# Design review: a 94-residue minibinder for a transducer domain of Agathobacter rectalis

The target is the methyl-accepting transducer domain-containing protein from Agathobacter rectalis.

Target sequence: MIMVGANSVLTTKVIRENTRKRFTEVAVAVEEIGNSMTLTLKALAEGKQDIERLASEVEASVDNGTEVTEKLEKALISIIRSI

Starting binder sequence: DNFHLSDDELDDLEAEVEGMNVSDAKKEFVKLAVQYIKNAKLFLKRLQKVIDAGMDSDVLKNAYKVNEAKVRKLQKALKDTIEELKKEDAAAAQ

Structure prediction before any mutation:
């Protein structure tokens, strides 16, 4: 009885720990992209090309990514708290 | 790593997770991650247009390669997370 219960709890704990690691890996990957996109936008500004419309489109993607990142961080906190 | 998920594949993965017996927070996270990947792919398309329009810079060409690699890494991380959720979903059903 105790060993069966302990094995079930351990299996559930391992699954939860792996899941937490996977969600965290996604969040880290998003943060890495966000940092890289921001550096890319800075390089565009320094390139001094007269392609204002296209640069504005790139900026819109960076801005949207920032907004989605904030929502992802809140969702991750909720996931971690429920474990 | 040469991992790529089409927009249709991303939508299919999102729908699969939505049908799982997992928390709403996990479903929302996956939905947001799919949205983020689509935005990142659009960013790459827009950056390529800037490069093609004659902003011929080694810095920008390298930035494209770096961001593309990070987007592929993110897609793999999401796929791996969904595979882990499948295990959690299966365990909860038993």
């Amino acid at each position: 009885m105790i060993m069966v219960g302990a094995n079930s709890v351990l299996t559930t704990k391992v699954i939860r720990e792996n899941t937490r690691k996977r969600f965290t890996e996604v969040a880290v990957a998003v943060e890495e992209i966000g940092n890289s996109m921001t550096l890319t936008l800075k390089a565009l500004a320094e390139g001094k090309q007269d392609i204002e419309r296209l640069a504005s489109e790139v900026e819109a993607s960076v801005d949207n990514g920032t907004e989605v990142t904030e929502k992802l961080e809140k969702a991750l906190i909720s996931i971690i708290r429920s474990i | 790593d040469n991992f790529h998920l089409s927009d249709d594949e991303l939508d299919d993965l999102e729908a699969e997770v939505e049908g799982m017996n997992v928390s709403d927070a996990k479903k929302e996270f996956v939905k947001l991650a799919v949205q983020y990947i689509k935005n990142a792919k659009l960013f790459l398309k827009r950056l390529q247009k800037v490069i093609d329009a004659g902003m011929d810079s080694d810095v920008l060409k390298n930035a494209y390669k770096v961001n593309e690699a990070k987007v592929r890494k993110l897609q793999k991380a999401l796929k791996d997370t969904i595979e882990e959720l499948k295990k959690e979903d299966a365990a909860a059903a038993q």

Every structure and every verdict below is a computer model's view of the interface, not a laboratory measurement.

1. The first mutant carries V71I. Val71 sits on the binder's helix 3 and only grazes the target's Ile33. The modelled interaction stays level, so the starting design remains the best design so far. Ile71 does rest more fully against Ile33, as expected of a slightly larger greasy side chain, but the prediction gives no credit for the extra contact.

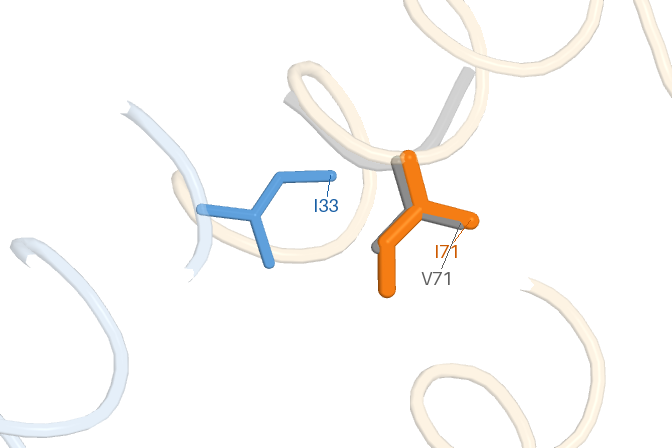
Close-up of V71I, with the old side chain in gray, the new one in orange and the target's Ile33 in blue. Dashes in these pictures mark polar contacts in a single prediction; the text follows the consensus of the predictions, so the two can differ.

2. Two replacements come together here: Y36A on helix 2 and N67A on helix 3. The side chain of Tyr36 hydrogen-bonds to the target's backbone at Val30 and Gly34 and lies against Val30, Ile33, Gly65 and Val68. Asn67 hydrogen-bonds to the target's Ser36 and Thr40. Against the best design so far, the modelled interaction is neither stronger nor weaker, and both original residues stay. Ala36 keeps only Val30, and Ala67 merely brushes Ser36. Elsewhere, the binder's Lys70 gains a salt bridge with the target's Glu32, which may offset part of the loss, but the contacts don't fully explain the result.

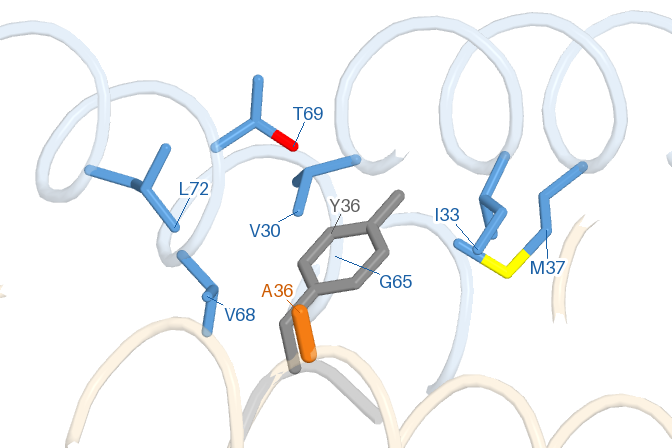
Close-up of Y36A, with the target's Val30, Ile33, Met37, Gly65, Val68, Thr69 and Leu72.

3. This mutant pairs L32G with L42N, both on helix 2. Leu32 lies against the target's Val68, Lys71 and Leu72, while Leu42 just reaches Ser61. The modelled interaction holds steady, and neither replacement is carried forward. Gly32 has no side chain and only skims Val68 and Leu72; Asn42 still just reaches Ser61. Leu32's greasy contacts may therefore add little, though the pairing prevents a verdict on either change alone.

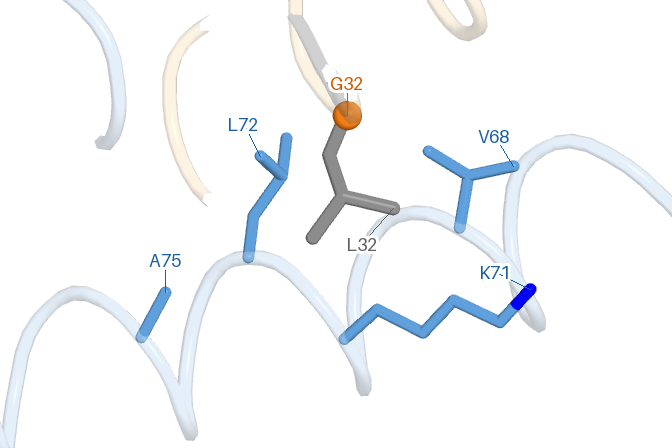
Close-up of L32G, with the target's Val68, Lys71, Leu72 and Ala75.

4. A91Q acts near the end of helix 3, where Ala91 scarcely meets the target's Ile15. The modelled interaction does not move, so Ala91 stays. Gln91 is longer and now lies against Ile15, but a polar side chain beside a greasy one probably offers little.

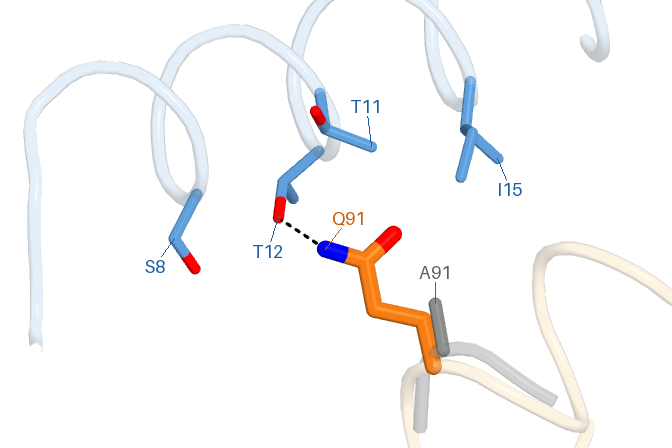
Close-up of A91Q, with the target's Ser8, Thr11, Thr12 and Ile15.

5. Here A53E on helix 2 is combined with E84W on helix 3. Ala53 makes slight contact with the target's Ile51 and Leu54; Glu84 lies against Asn18, Thr19 and Arg22. The modelled interaction gets stronger, by a plain margin, and this mutant becomes the best design so far. Glu53 only skims Leu54, whereas Trp84 covers Ile15, Asn18 and Arg22. The binder's Glu88 loses its hydrogen bond to the target's Thr19. Trp84's large aromatic surface is a plausible source of the gain, but the two replacements were never separated, so neither can be given the credit.

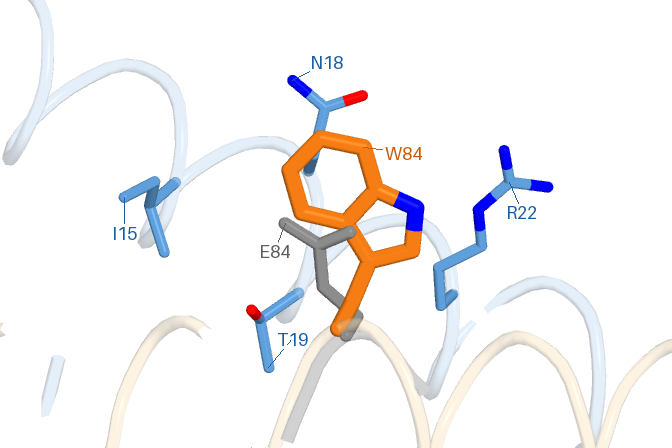
Close-up of E84W, with the target's Ile15, Asn18, Thr19 and Arg22.

6. V59E changes the start of helix 3, where Val59 lightly touches the target's Ala43. The modelled interaction comes out unchanged, and Val59 is kept. Glu59 rests more firmly against Ala43, yet its charge finds no partner there, which may be why the added contact brings no benefit.

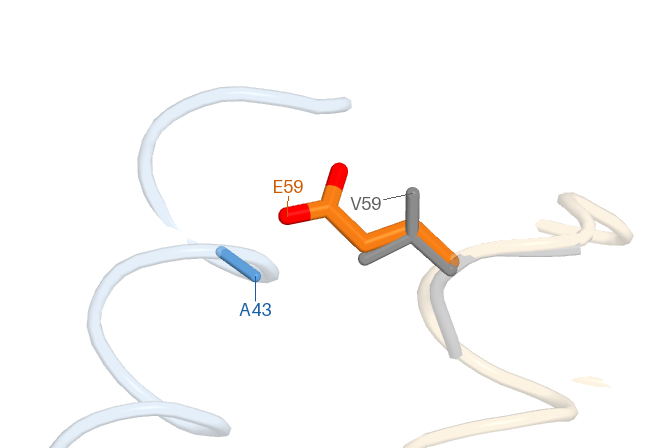
Close-up of V59E, with the target's Ala43.

7. L32T returns to the helix 2 position where Leu32 meets the target's Val68, Lys71 and Leu72. Once more the modelled interaction is about as strong as before, and Leu32 stays. Thr32 reaches the same three residues. Nearby, the binder's Tyr36 loses its hydrogen bond to the backbone of Gly34, while Trp84 gains contact with Thr19. With Thr tolerated alone, and Gly tolerated alongside L42N, this spot seems undemanding about side-chain size.

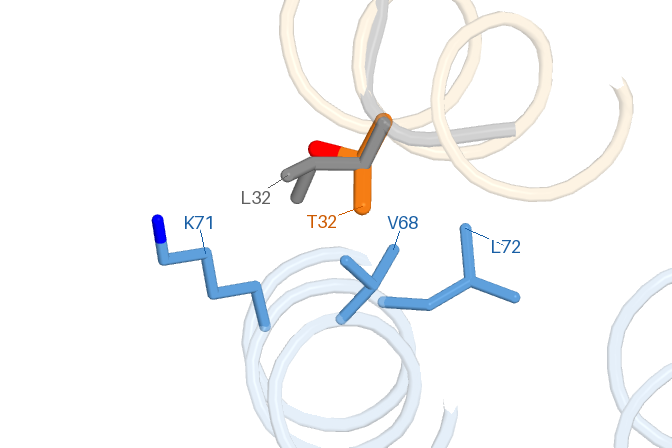
Close-up of L32T, with the target's Val68, Lys71 and Leu72.

8. V50R places a positive charge on helix 2, where Val50 lies against the target's Leu44 and Leu54. The modelled interaction gets stronger, again by a plain margin, and Arg50 enters the best design so far. It forms a salt bridge with the target's Glu57 and still lies along Leu54, though it gives up Leu44 and comes near the like-charged Arg53 of the target. The likely reason is the attraction between Arg50 and Glu57, which appears to outweigh that repulsion.

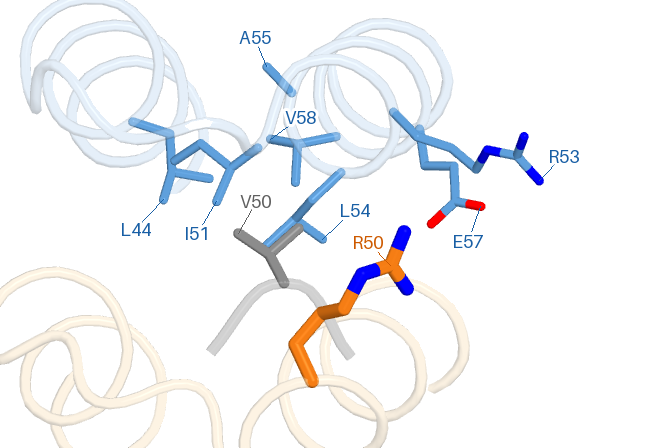
Close-up of V50R, with the target's Leu44, Ile51, Arg53, Leu54, Ala55, Glu57 and Val58.

9. Two helix 2 aromatics change at once: F29W and F43V. Phe29 lies among the target's Phe23, Val26, Ala27, Leu72, Ala75, Leu76 and Ile79; Phe43 meets Met37, Thr40, Val58 and Ser61. No real shift appears in the modelled interaction, and both Phe residues stay. Trp29 keeps every neighbor except Ala27, and Val43 keeps all but Thr40. Both new side chains are still greasy, which probably explains why the pair is tolerated.

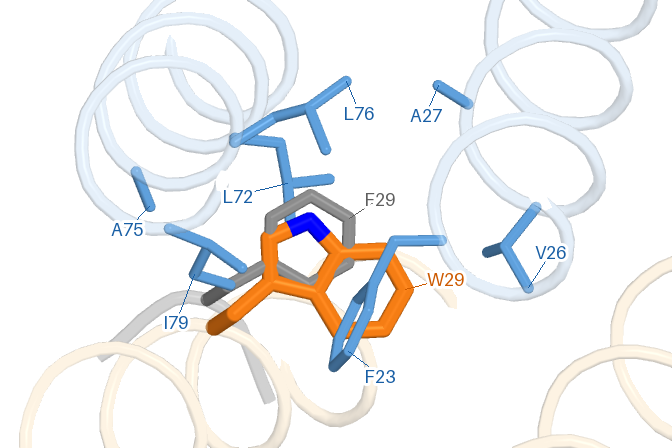
Close-up of F29W, with the target's Phe23, Val26, Ala27, Leu72, Ala75, Leu76 and Ile79.

10. T81Y enlarges a helix 3 side chain. Thr81 hydrogen-bonds to the target's backbone at Arg22 and rests against Arg22 and Phe23. The modelled interaction gets weaker, so Thr81 is retained. Tyr81 adds Thr19 to its neighbors but loses the hydrogen bond, and the binder's Lys26 and Leu85 both come away from Phe23. The larger ring may be crowding a spot that suits a small side chain.

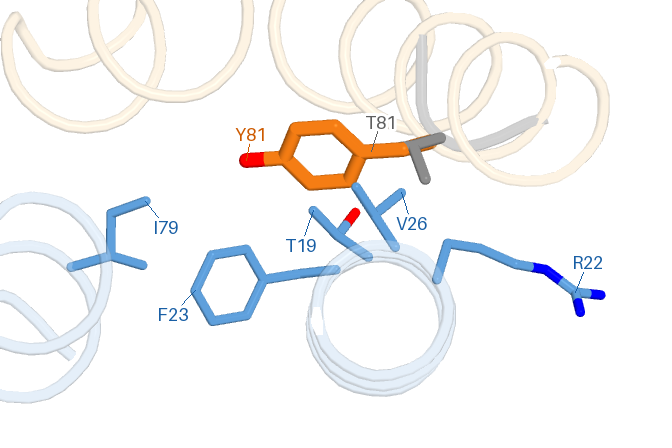
Close-up of T81Y, with the target's Thr19, Arg22, Phe23, Val26 and Ile79.

11. A77K puts a long, positively charged side chain on helix 3, where Ala77 rests against the target's Val26. The modelled interaction gets much stronger, and this mutant becomes the best design so far. Lys77 leaves Val26 and forms a salt bridge with the target's Glu25. Pairing opposite charges is the natural explanation for the direction of the change, although one salt bridge does not obviously account for its size. On helix 2, meanwhile, the binder's Arg46 gives up its hydrogen bond to the target's Ser61.

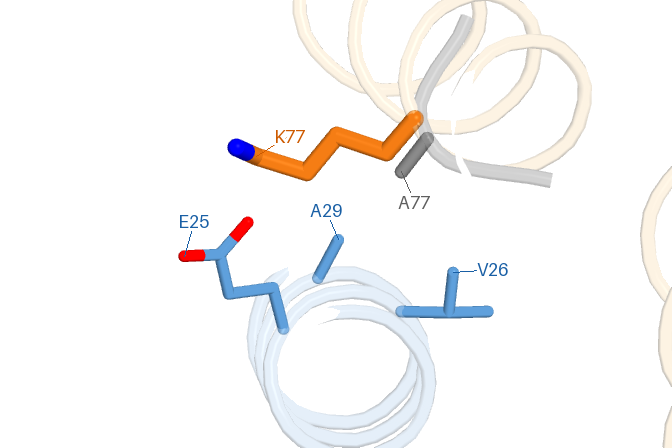
Close-up of A77K, with the target's Glu25, Val26 and Ala29.

12. L85I and A91L are made together on helix 3. Leu85 lies against the target's Thr19 and Phe23, and Ala91 only glances off Thr12 and Ile15. The modelled interaction remains where it was, and neither replacement is adopted. Ile85 keeps Phe23 but not Thr19, while Leu91 settles against Thr12 and Ile15. The contact lost at one position may roughly balance that gained at the other.

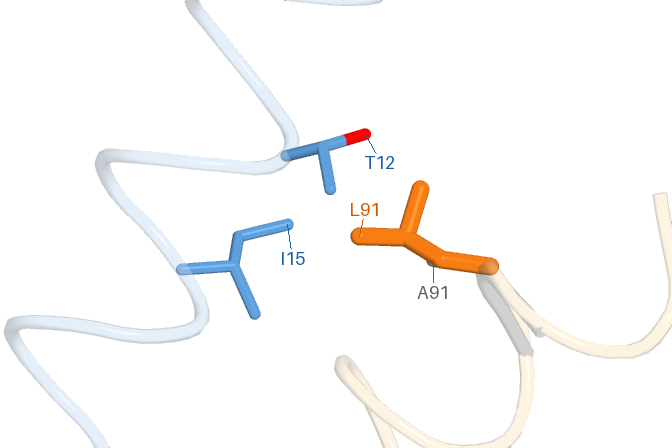
Close-up of A91L, with the target's Thr12 and Ile15.

13. F43A cuts back the helix 2 side chain that lies among the target's Met37, Thr40, Val58, Ser61 and Val62. The modelled interaction gets much weaker, and Phe43 stays. Ala43 only grazes Met37 and Ser61, and the binder's Asn39 loses its hydrogen bond to the backbone of Ser61. Lost greasy bulk is the likely cause: Val43, tolerated earlier alongside F29W, still filled part of this space, while Ala43 is too small to do so.

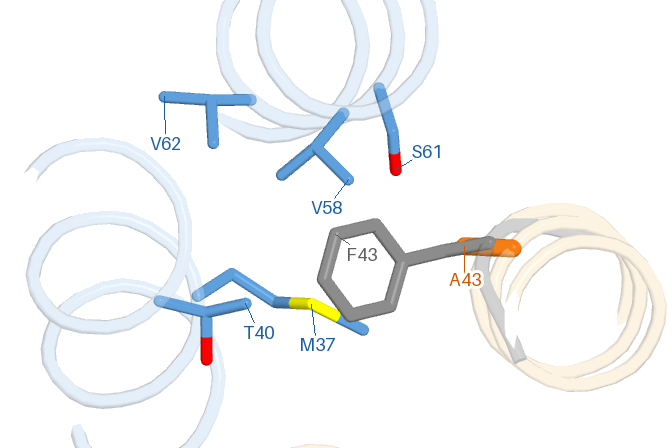
Close-up of F43A, with the target's Met37, Thr40, Val58, Ser61 and Val62.

14. L85I is now made alone, at the helix 3 position where Leu85 touches the target's Thr19 and Phe23. The modelled interaction is essentially the same, and Leu85 remains. Ile85 again keeps Phe23 and loses Thr19, which the binder's Glu88 now touches instead. Leu and Ile are equal in size and similarly greasy, so a near-tie is unsurprising.

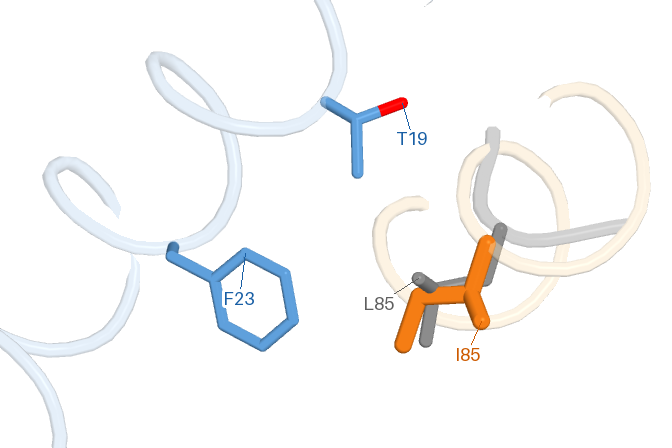
Close-up of L85I, with the target's Thr19 and Phe23.

15. K73Y removes a charge from helix 3, where Lys73 forms a salt bridge with the target's Glu32. The modelled interaction neither gains nor loses, and Lys73 stays. Tyr73 gives up the salt bridge and lies against Ala29. This new aromatic contact may make up for the missing charge pair.

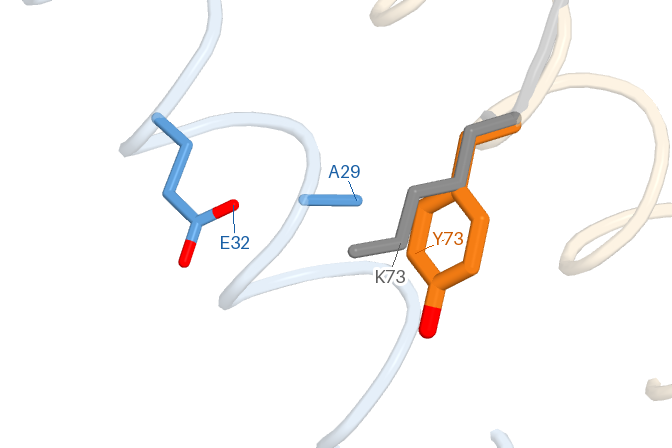
Close-up of K73Y, with the target's Ala29 and Glu32.

16. V66I adds a little bulk on helix 3, where Val66 just meets the target's Ser36. The modelled interaction shows no change, and Val66 is kept. Ile66 makes the same slight contact, so the replacement has little to act on.

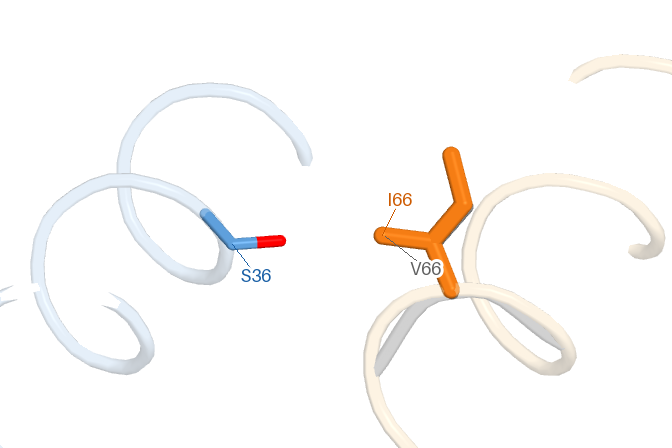
Close-up of V66I, with the target's Ser36.

The best design overall is the mutant that added A77K, which also carries A53E, E84W and V50R. Its predicted binding is far stronger than that of the starting design.

Final binder sequence: DNFHLSDDELDDLEAEVEGMNVSDAKKEFVKLAVQYIKNAKLFLKRLQKRIDEGMDSDVLKNAYKVNEAKVRKLQKKLKDTIEWLKKEDAAAAQ

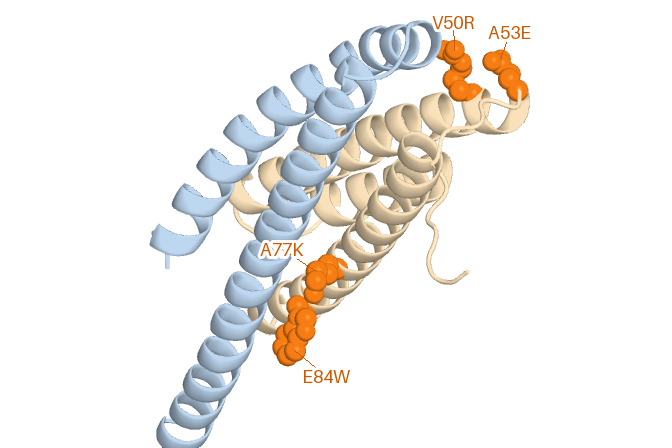
The whole final complex, with the target in pale blue, the binder in pale orange and the side chains that differ from the start as orange spheres.

What this target wants from a binder, as far as the predictions go, is a greasy core with well-placed positive charges around it. On helix 2, Phe43 matters most among the core positions tested. It needs greasy bulk to fill the space by the target's Met37, Thr40, Val58 and Val62; Ala is far too small, while Val was tolerated only in a pair. Phe29 sits in another greasy patch, around the target's Phe23, Leu72 and Leu76, and Trp was accepted there in that same pair. Leu74 lies against Ala29, Val30 and Ile33 but was never varied, so its importance is untested.

The predictions favor positive side chains that can reach the target's acidic residues: Lys77 for Glu25 and Arg50 for Glu57. Not every charge pair counts equally, since Lys73 could become Tyr without a predicted cost. Trp84, beside Ile15, Asn18 and Arg22, is promising, but its benefit cannot be separated from that of A53E.

Position 81 favors the small, hydrogen-bonding Thr over bulky Tyr. Positions 32, 59, 66, 71, 85 and 91 tolerated the changes tried, so they are weaker places to look for gains. Tyr36 and Asn67 make several hydrogen bonds, yet losing both side chains together left the prediction level; a hydrogen bond in the model is no proof that a residue is essential. Above all, the predictions advise against shrinking Phe43 to Ala or crowding position 81.